# Antibody Fv design against a DnaA C-terminal domain-containing protein

The target was a protein annotated as containing the C-terminal domain of the chromosomal replication initiator DnaA. The site on it was largely helical, with a few loop residues, and the binder was an antibody Fv. All structures and binding outcomes here were predicted by computer, and none was measured.

Target sequence: MNDKEKELWRVIDNVIKCCAIELQNGELSITREDVLGKSRAENLVMARCMVVEQMIHAGFSITTIATVLNRTVSAVRHLSKMSYTYISTSRVYRLATAQATLLNKDVEPICI

Starting Fv: VH: QVQLQESGPGLVAPSQSLSITCTVSGFSLDDYPVNWVRQPPGKGLEWLGMINSLGNTAYNSALKSRLSISKDNSKSQVFLKMNSLHTDDTARYYCARGRRYKMDYWGQGTTLTVSS VL: DIVLTQSPASLSASVGETVTITCRASGNILIFLAWYQQKQGKSPQLLVYYASNLADGVPSRFSGSGSGTQYSLKINSLQPDDFGSYYCQHSLNVLYTFGGGTKLEIK

Numbering runs sequentially along each chain and follows no antibody scheme. Binder residues carry the prefix VH or VL, and residues without one belong to the target.

In the starting model, CDR-H2 lay against Ile56, Ile62 and the helix running from Arg77 to Tyr84. CDR-H3 met His57 to Gly59 and reached across to Thr101, Lys105 and Val107. The VL loops covered Tyr84, Ile87 and the helical face from Ala98 to Lys105. Each variant was built on the best design so far and compared with it.

## VH R100L / VL L92Y

VH Arg100, in CDR-H3, packed on Ala58 and hydrogen-bonded to the backbone of Ala58, Lys105 and Val107. VL Leu92, in CDR-L3, rested on Ala98. With leucine and tyrosine in their places, the modelled interaction became far weaker, and no reliable pose emerged. A leucine side chain cannot donate hydrogen bonds to backbone carbonyls, and tyrosine may have crowded Ala98, but either mutation could have been responsible.

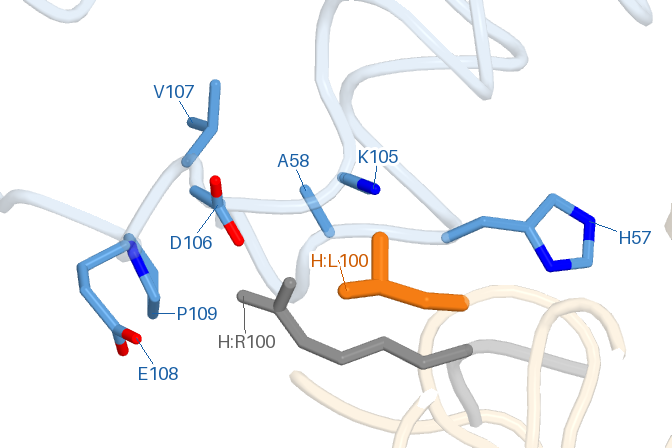
VH R100L near Ala58, Lys105 and Val107, with the old side chain in gray, the new one in orange and target residues in blue. Each close-up shows one of several predicted models, with close polar atoms joined by dashes; the text follows the consensus of the predictions, so the two can differ.

## VH N52L/N56T

Both CDR-H2 asparagines hydrogen-bonded to Ser80 and packed on Tyr84. VH Asn52 also bonded to Tyr84, while VH Asn56 leaned on Lys81. Exchanging them for leucine and threonine was computed to be highly unfavorable, leaving the Fv without a well-defined position. Losing both amides probably dismantled the polar network around Ser80, though the share of each mutation was unclear.

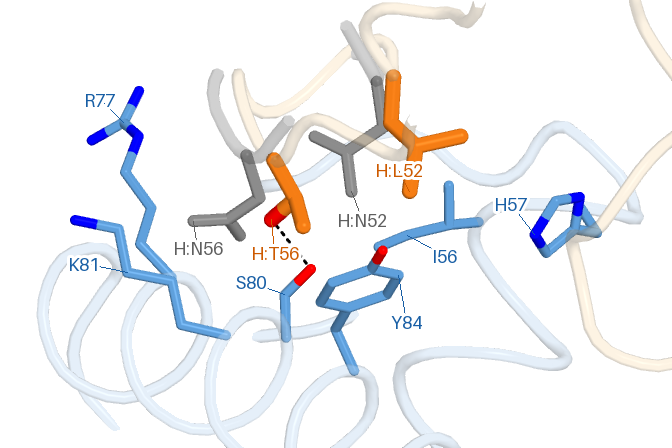
VH N52L/N56T beside Ser80, Lys81 and Tyr84.

## VH Y101W

VH Tyr101, in CDR-H3, packed on His57 and Thr101 and hydrogen-bonded to the latter. Tryptophan left the modelled interaction essentially unchanged and was not adopted. It packed on the same residues and bonded to His57 instead, so one aromatic ring with a polar group seemed about as suitable as the other.

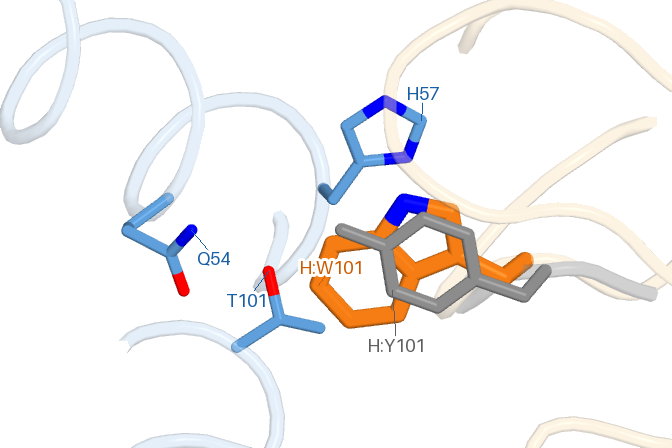
VH Y101W with Gln54, His57 and Thr101.

## VH M50W

VH Met50, at the start of CDR-H2, only grazed Tyr84. Tryptophan here made the predicted interaction much weaker, and the complex could not be modelled with confidence. A rigid indole may not have fitted where the flexible methionine did, although the contacts alone offered no explanation.

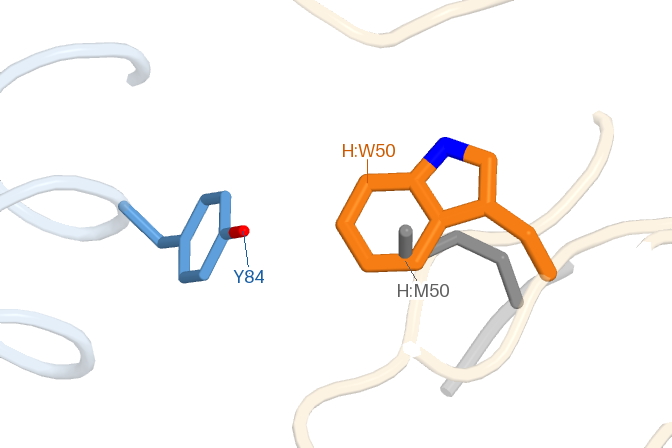
VH M50W next to Tyr84.

## VH G98M / VL F32Y

VH Gly98, in CDR-H3, had no consistent contact with the target, and VL Phe32, in CDR-L1, packed on Thr101 and Leu102. With methionine and tyrosine installed, the modelled interaction got stronger, and this variant became the best design so far.

The Fv shifted on the target. VL Tyr32 packed on Ala98 and Thr101 and hydrogen-bonded to Thr101 and the backbone of Thr97 and Ala98, while VH Met98 just brushed His57. Elsewhere, VH Tyr32 gained packing on Gly59, VH Pro33 met Ile56, and VH Arg99 formed a salt bridge with Glu108. VL Ile31 stopped packing on Lys105, and the bonds from VL Tyr50 to the Lys105 backbone and from VH Arg100 to the Ala58 backbone disappeared. The added hydroxyl was a plausible contributor, but the methionine and the new pose came with it.

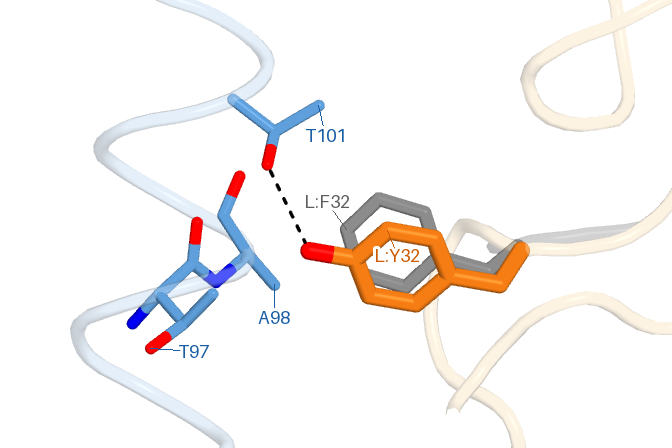
VL F32Y with Thr97, Ala98 and Thr101, the old binder superposed on the new pose.

## VH N56R

VH Asn56 now hydrogen-bonded to Ser80 and the Arg77 backbone and packed on Lys81. Arginine proved strongly unfavorable in the prediction, which gave no dependable pose. The long side chain probably could not reproduce those close bonds, and it brought a positive charge next to Arg77 and Lys81.

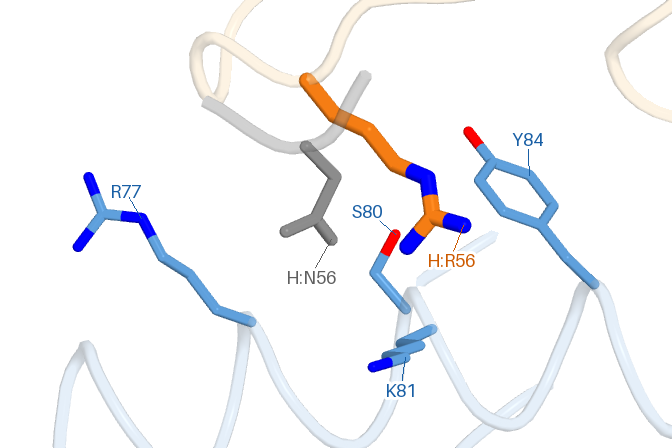
VH N56R among Arg77, Ser80, Lys81 and Tyr84.

## VH N52F

VH Asn52 was still hydrogen-bonded to Ser80 and Tyr84. When phenylalanine alone replaced it, the modelled interaction weakened sharply and the binding mode became uncertain. The ring could make neither bond and was likely too large for the space.

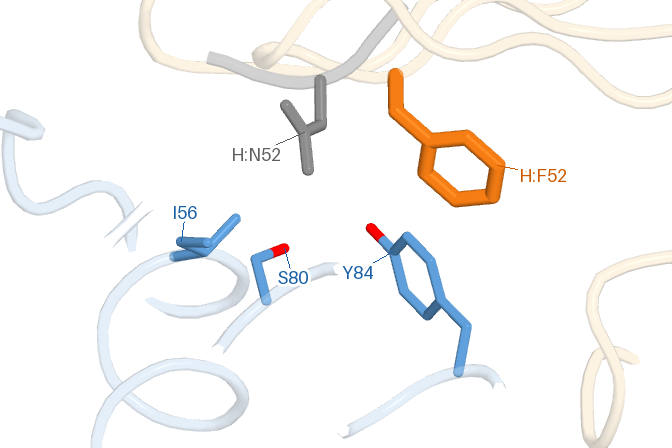
VH N52F with Ile56, Ser80 and Tyr84.

## VL Y32E

VL Tyr32 combined packing on Ala98 and Thr101 with hydrogen bonds along that helix. Glutamate made the modelled interaction weaker. It kept the packing but lost the bonds, probably because a carboxylate cannot donate to backbone carbonyls as a hydroxyl can. VL Leu30 and VL Leu92 also let go of Arg94, and VL Ile31 of Thr101. New contacts from VH Asn52 to Ile56 and from VH Arg100 to the Asn104 backbone did not appear to compensate.

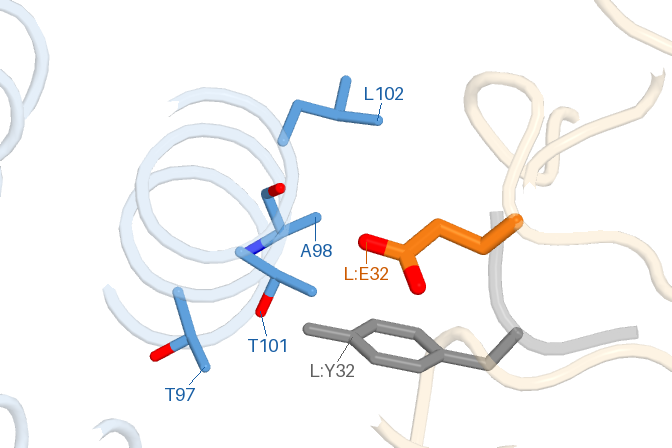
VL Y32E against Thr97, Ala98, Thr101 and Leu102.

## VL Y50W

VL Tyr50, in CDR-L2, packed on Thr101 at this stage. The change to tryptophan was computed to be favorable and was carried forward. The indole reached Lys105 as well as Thr101, and its broader face probably suited the aliphatic part of the lysine. VH Arg100 gained packing on Ala58 and a bond to the Asn104 backbone. The gain came despite the loss of the salt bridges from VH Arg99 and VH Arg100 to Glu108, and of a bond from VL Asn93 to the Tyr84 backbone.

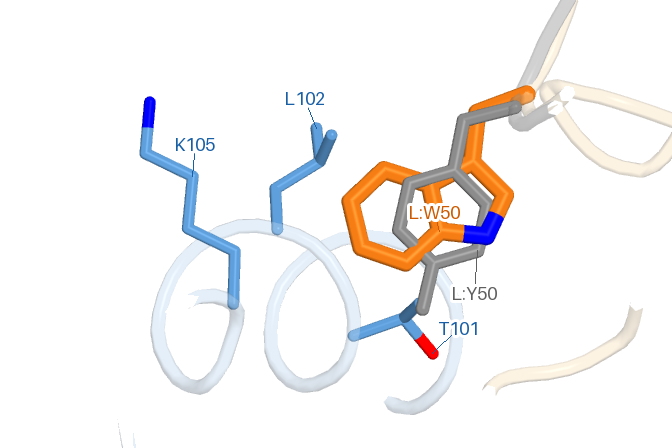
VL Y50W with Thr101, Leu102 and Lys105.

## VH N52W

Tryptophan was next placed at VH Asn52, the hydrogen-bond partner of Ser80 and Tyr84. The result was a far weaker modelled interaction, with no trustworthy pose. Although an indole can donate a hydrogen bond, its bulk and geometry apparently could not stand in for the small amide.

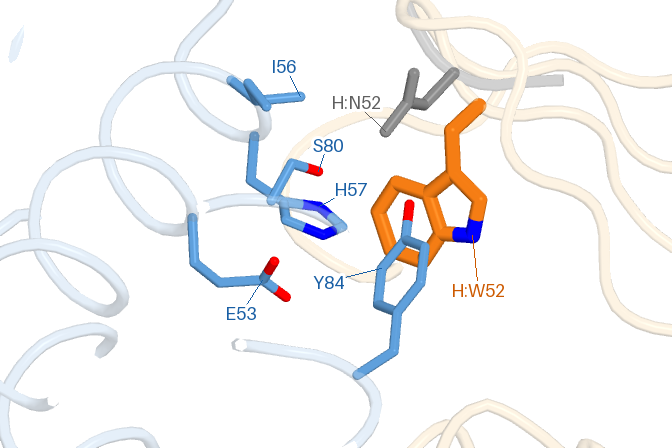
VH N52W surrounded by Ile56, His57, Ser80 and Tyr84.

## VH D31Q/Y32K

In CDR-H1, VH Asp31 lightly touched Ile56 and the loop from Gly59 to Ser61, and VH Tyr32 packed on Gly59. Glutamine and lysine made no appreciable difference to the predicted interaction, so neither was kept. VH Gln31 packed on Ser61 while VH Lys32 only skimmed Gly59, suggesting that a small gain offset a small loss or that neither contact mattered much.

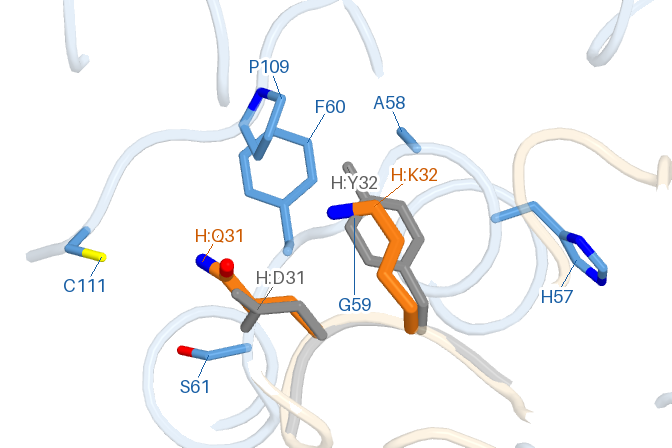
VH D31Q/Y32K along Gly59, Phe60 and Ser61.

## VH L54E

VH Leu54, in CDR-H2, packed on Ile56, Ile62, Val76 and Arg77, and its backbone hydrogen-bonded to Arg77. Glutamate was computed to be very unfavorable, and no convincing pose remained. Burying a charge in this mostly hydrophobic pocket probably cost more than any pairing with Arg77 could return.

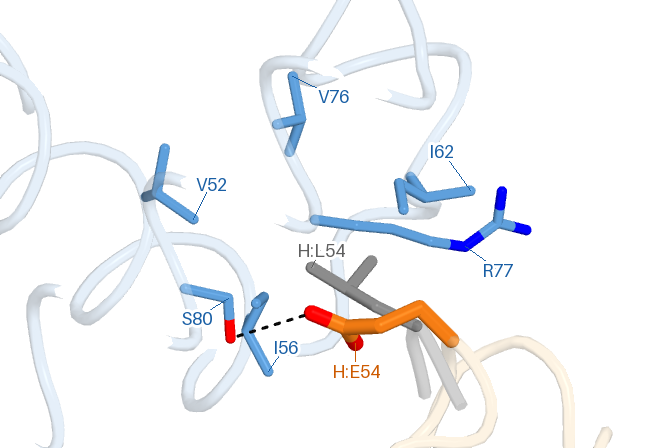
VH L54E with Ile56, Ile62, Val76 and Arg77.

## VH N52D

This mutation kept the shape of VH Asn52 but turned the amide that bonded to Ser80 and Tyr84 into a carboxylate. The modelled interaction got much weaker. VH Asp52 held Tyr84 but lost Ser80, and its neighbors loosened too: VH Pro33 left Ile56, VH Leu54 left Val76, and VH Asn56 lost its bond to the Arg77 backbone. VL Asn53 did pick up a bond to Lys105. Taken with the aromatic variants, this suggested that the position needed both the small size and the neutral, hydrogen-donating amide of asparagine.

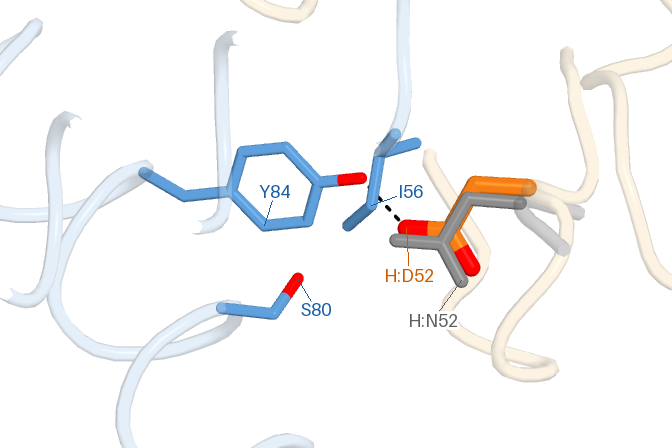
VH N52D beside Ile56, Ser80 and Tyr84.

## VL Y32S

Serine retained a hydroxyl but removed the ring with which VL Tyr32 packed on Ala98 and Thr101 and reached its hydrogen-bond partners. Predicted binding weakened greatly. VL Ser32 made no lasting contact with the target. VH Arg100 lost Ala58 and Asn104, and VH Tyr101 lost its backbone bond to His57, although the Glu108 salt bridges returned and VH Asn52 packed on Ile56. The hydroxyl was apparently useful only on a side chain long enough to meet the helix.

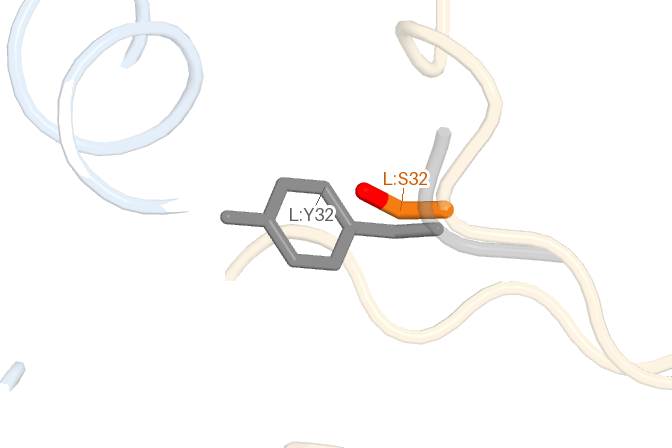
VL Y32S, with the old binder superposed on the new pose.

## VH L54F

Phenylalanine replaced VH Leu54 in the pocket lined by Ile56, Ile62, Val76 and Arg77. The modelled interaction became far stronger, making this the best design so far. VH Phe54 kept all of leucine's contacts and extended to Ile65 and Val73, which suggested that leucine had left hydrophobic space unfilled. CDR-H1 also engaged further, with VH Asp30 packing on Ile62 and forming a backbone-to-backbone bond with it, and VH Asp31 packing on Ser61. A bond from VH Tyr101 to Glu53 was lost.

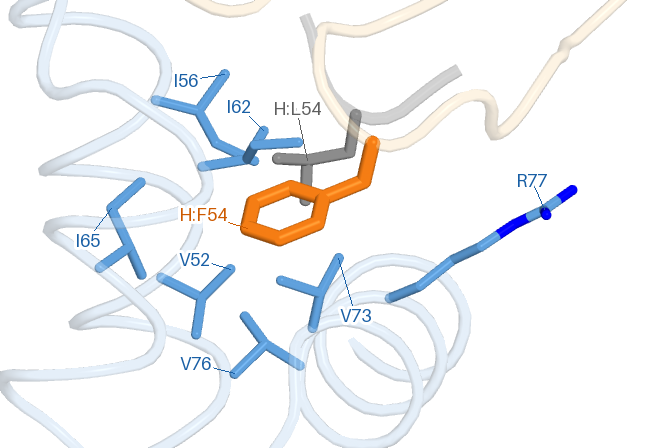
VH L54F with Ile56, Ile62, Ile65, Val73, Val76 and Arg77.

## VH D30W/G55Q

VH Asp30 packed on Ile62 and bonded to it through the backbone, while VH Gly55 made only glancing contact with Arg77. With tryptophan and glutamine, the computed interaction stayed about level, and the pair was not retained. The contacts were also unchanged, perhaps because a backbone bond depends little on the side chain and the extra bulk found no new partner.

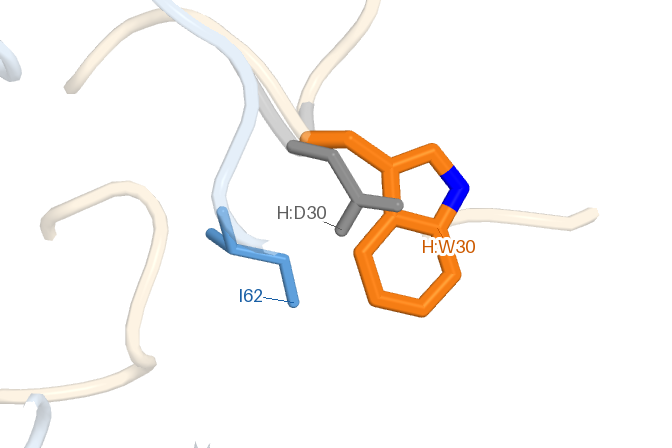
VH D30W next to Ile62.

## The final design

The best design overall carried VH L54F/G98M and VL F32Y/Y50W. Its modelled interaction was far stronger than that of the starting Fv, and its interface was predicted with confidence.

Final Fv: VH: QVQLQESGPGLVAPSQSLSITCTVSGFSLDDYPVNWVRQPPGKGLEWLGMINSFGNTAYNSALKSRLSISKDNSKSQVFLKMNSLHTDDTARYYCARMRRYKMDYWGQGTTLTVSS VL: DIVLTQSPASLSASVGETVTITCRASGNILIYLAWYQQKQGKSPQLLVYWASNLADGVPSRFSGSGSGTQYSLKINSLQPDDFGSYYCQHSLNVLYTFGGGTKLEIK

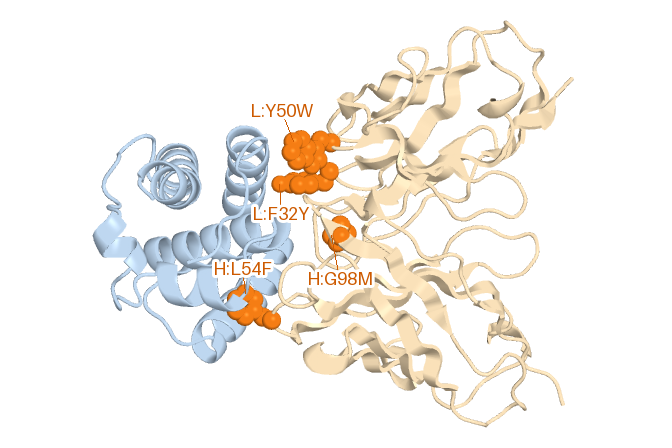
The final complex, with the target in pale blue, the binder in pale orange and the side chains that differ from the start as orange spheres.

## What the predictions favored

In CDR-H2, the predictions favored a large hydrophobic side chain at VH 54, where phenylalanine filled the pocket of Ile56, Ile62, Ile65, Val73, Val76 and Arg77. Beside it, they favored asparagine at VH 52 and VH 56, bonding around Ser80 and Tyr84.

On the helical face from Thr97 to Lys105, aromatic residues did best: tyrosine at VL 32, for its reach and its hydroxyl, and tryptophan at VL 50. In CDR-H3, VH 101 accepted tyrosine or tryptophan against His57 and Thr101. VH Arg100, which bonded to the target backbone, and VH Met98 were part of the best design, but neither was tested alone. VH 30, 31, 32 and 55 tolerated the paired mutations tried, and salt bridges to Glu108 appeared dispensable.

The predictions argued against a negative charge at VH 52, VH 54 or VL 32, arginine at VH 56, bulky rings at VH 50 or VH 52, and a short side chain at VL 32.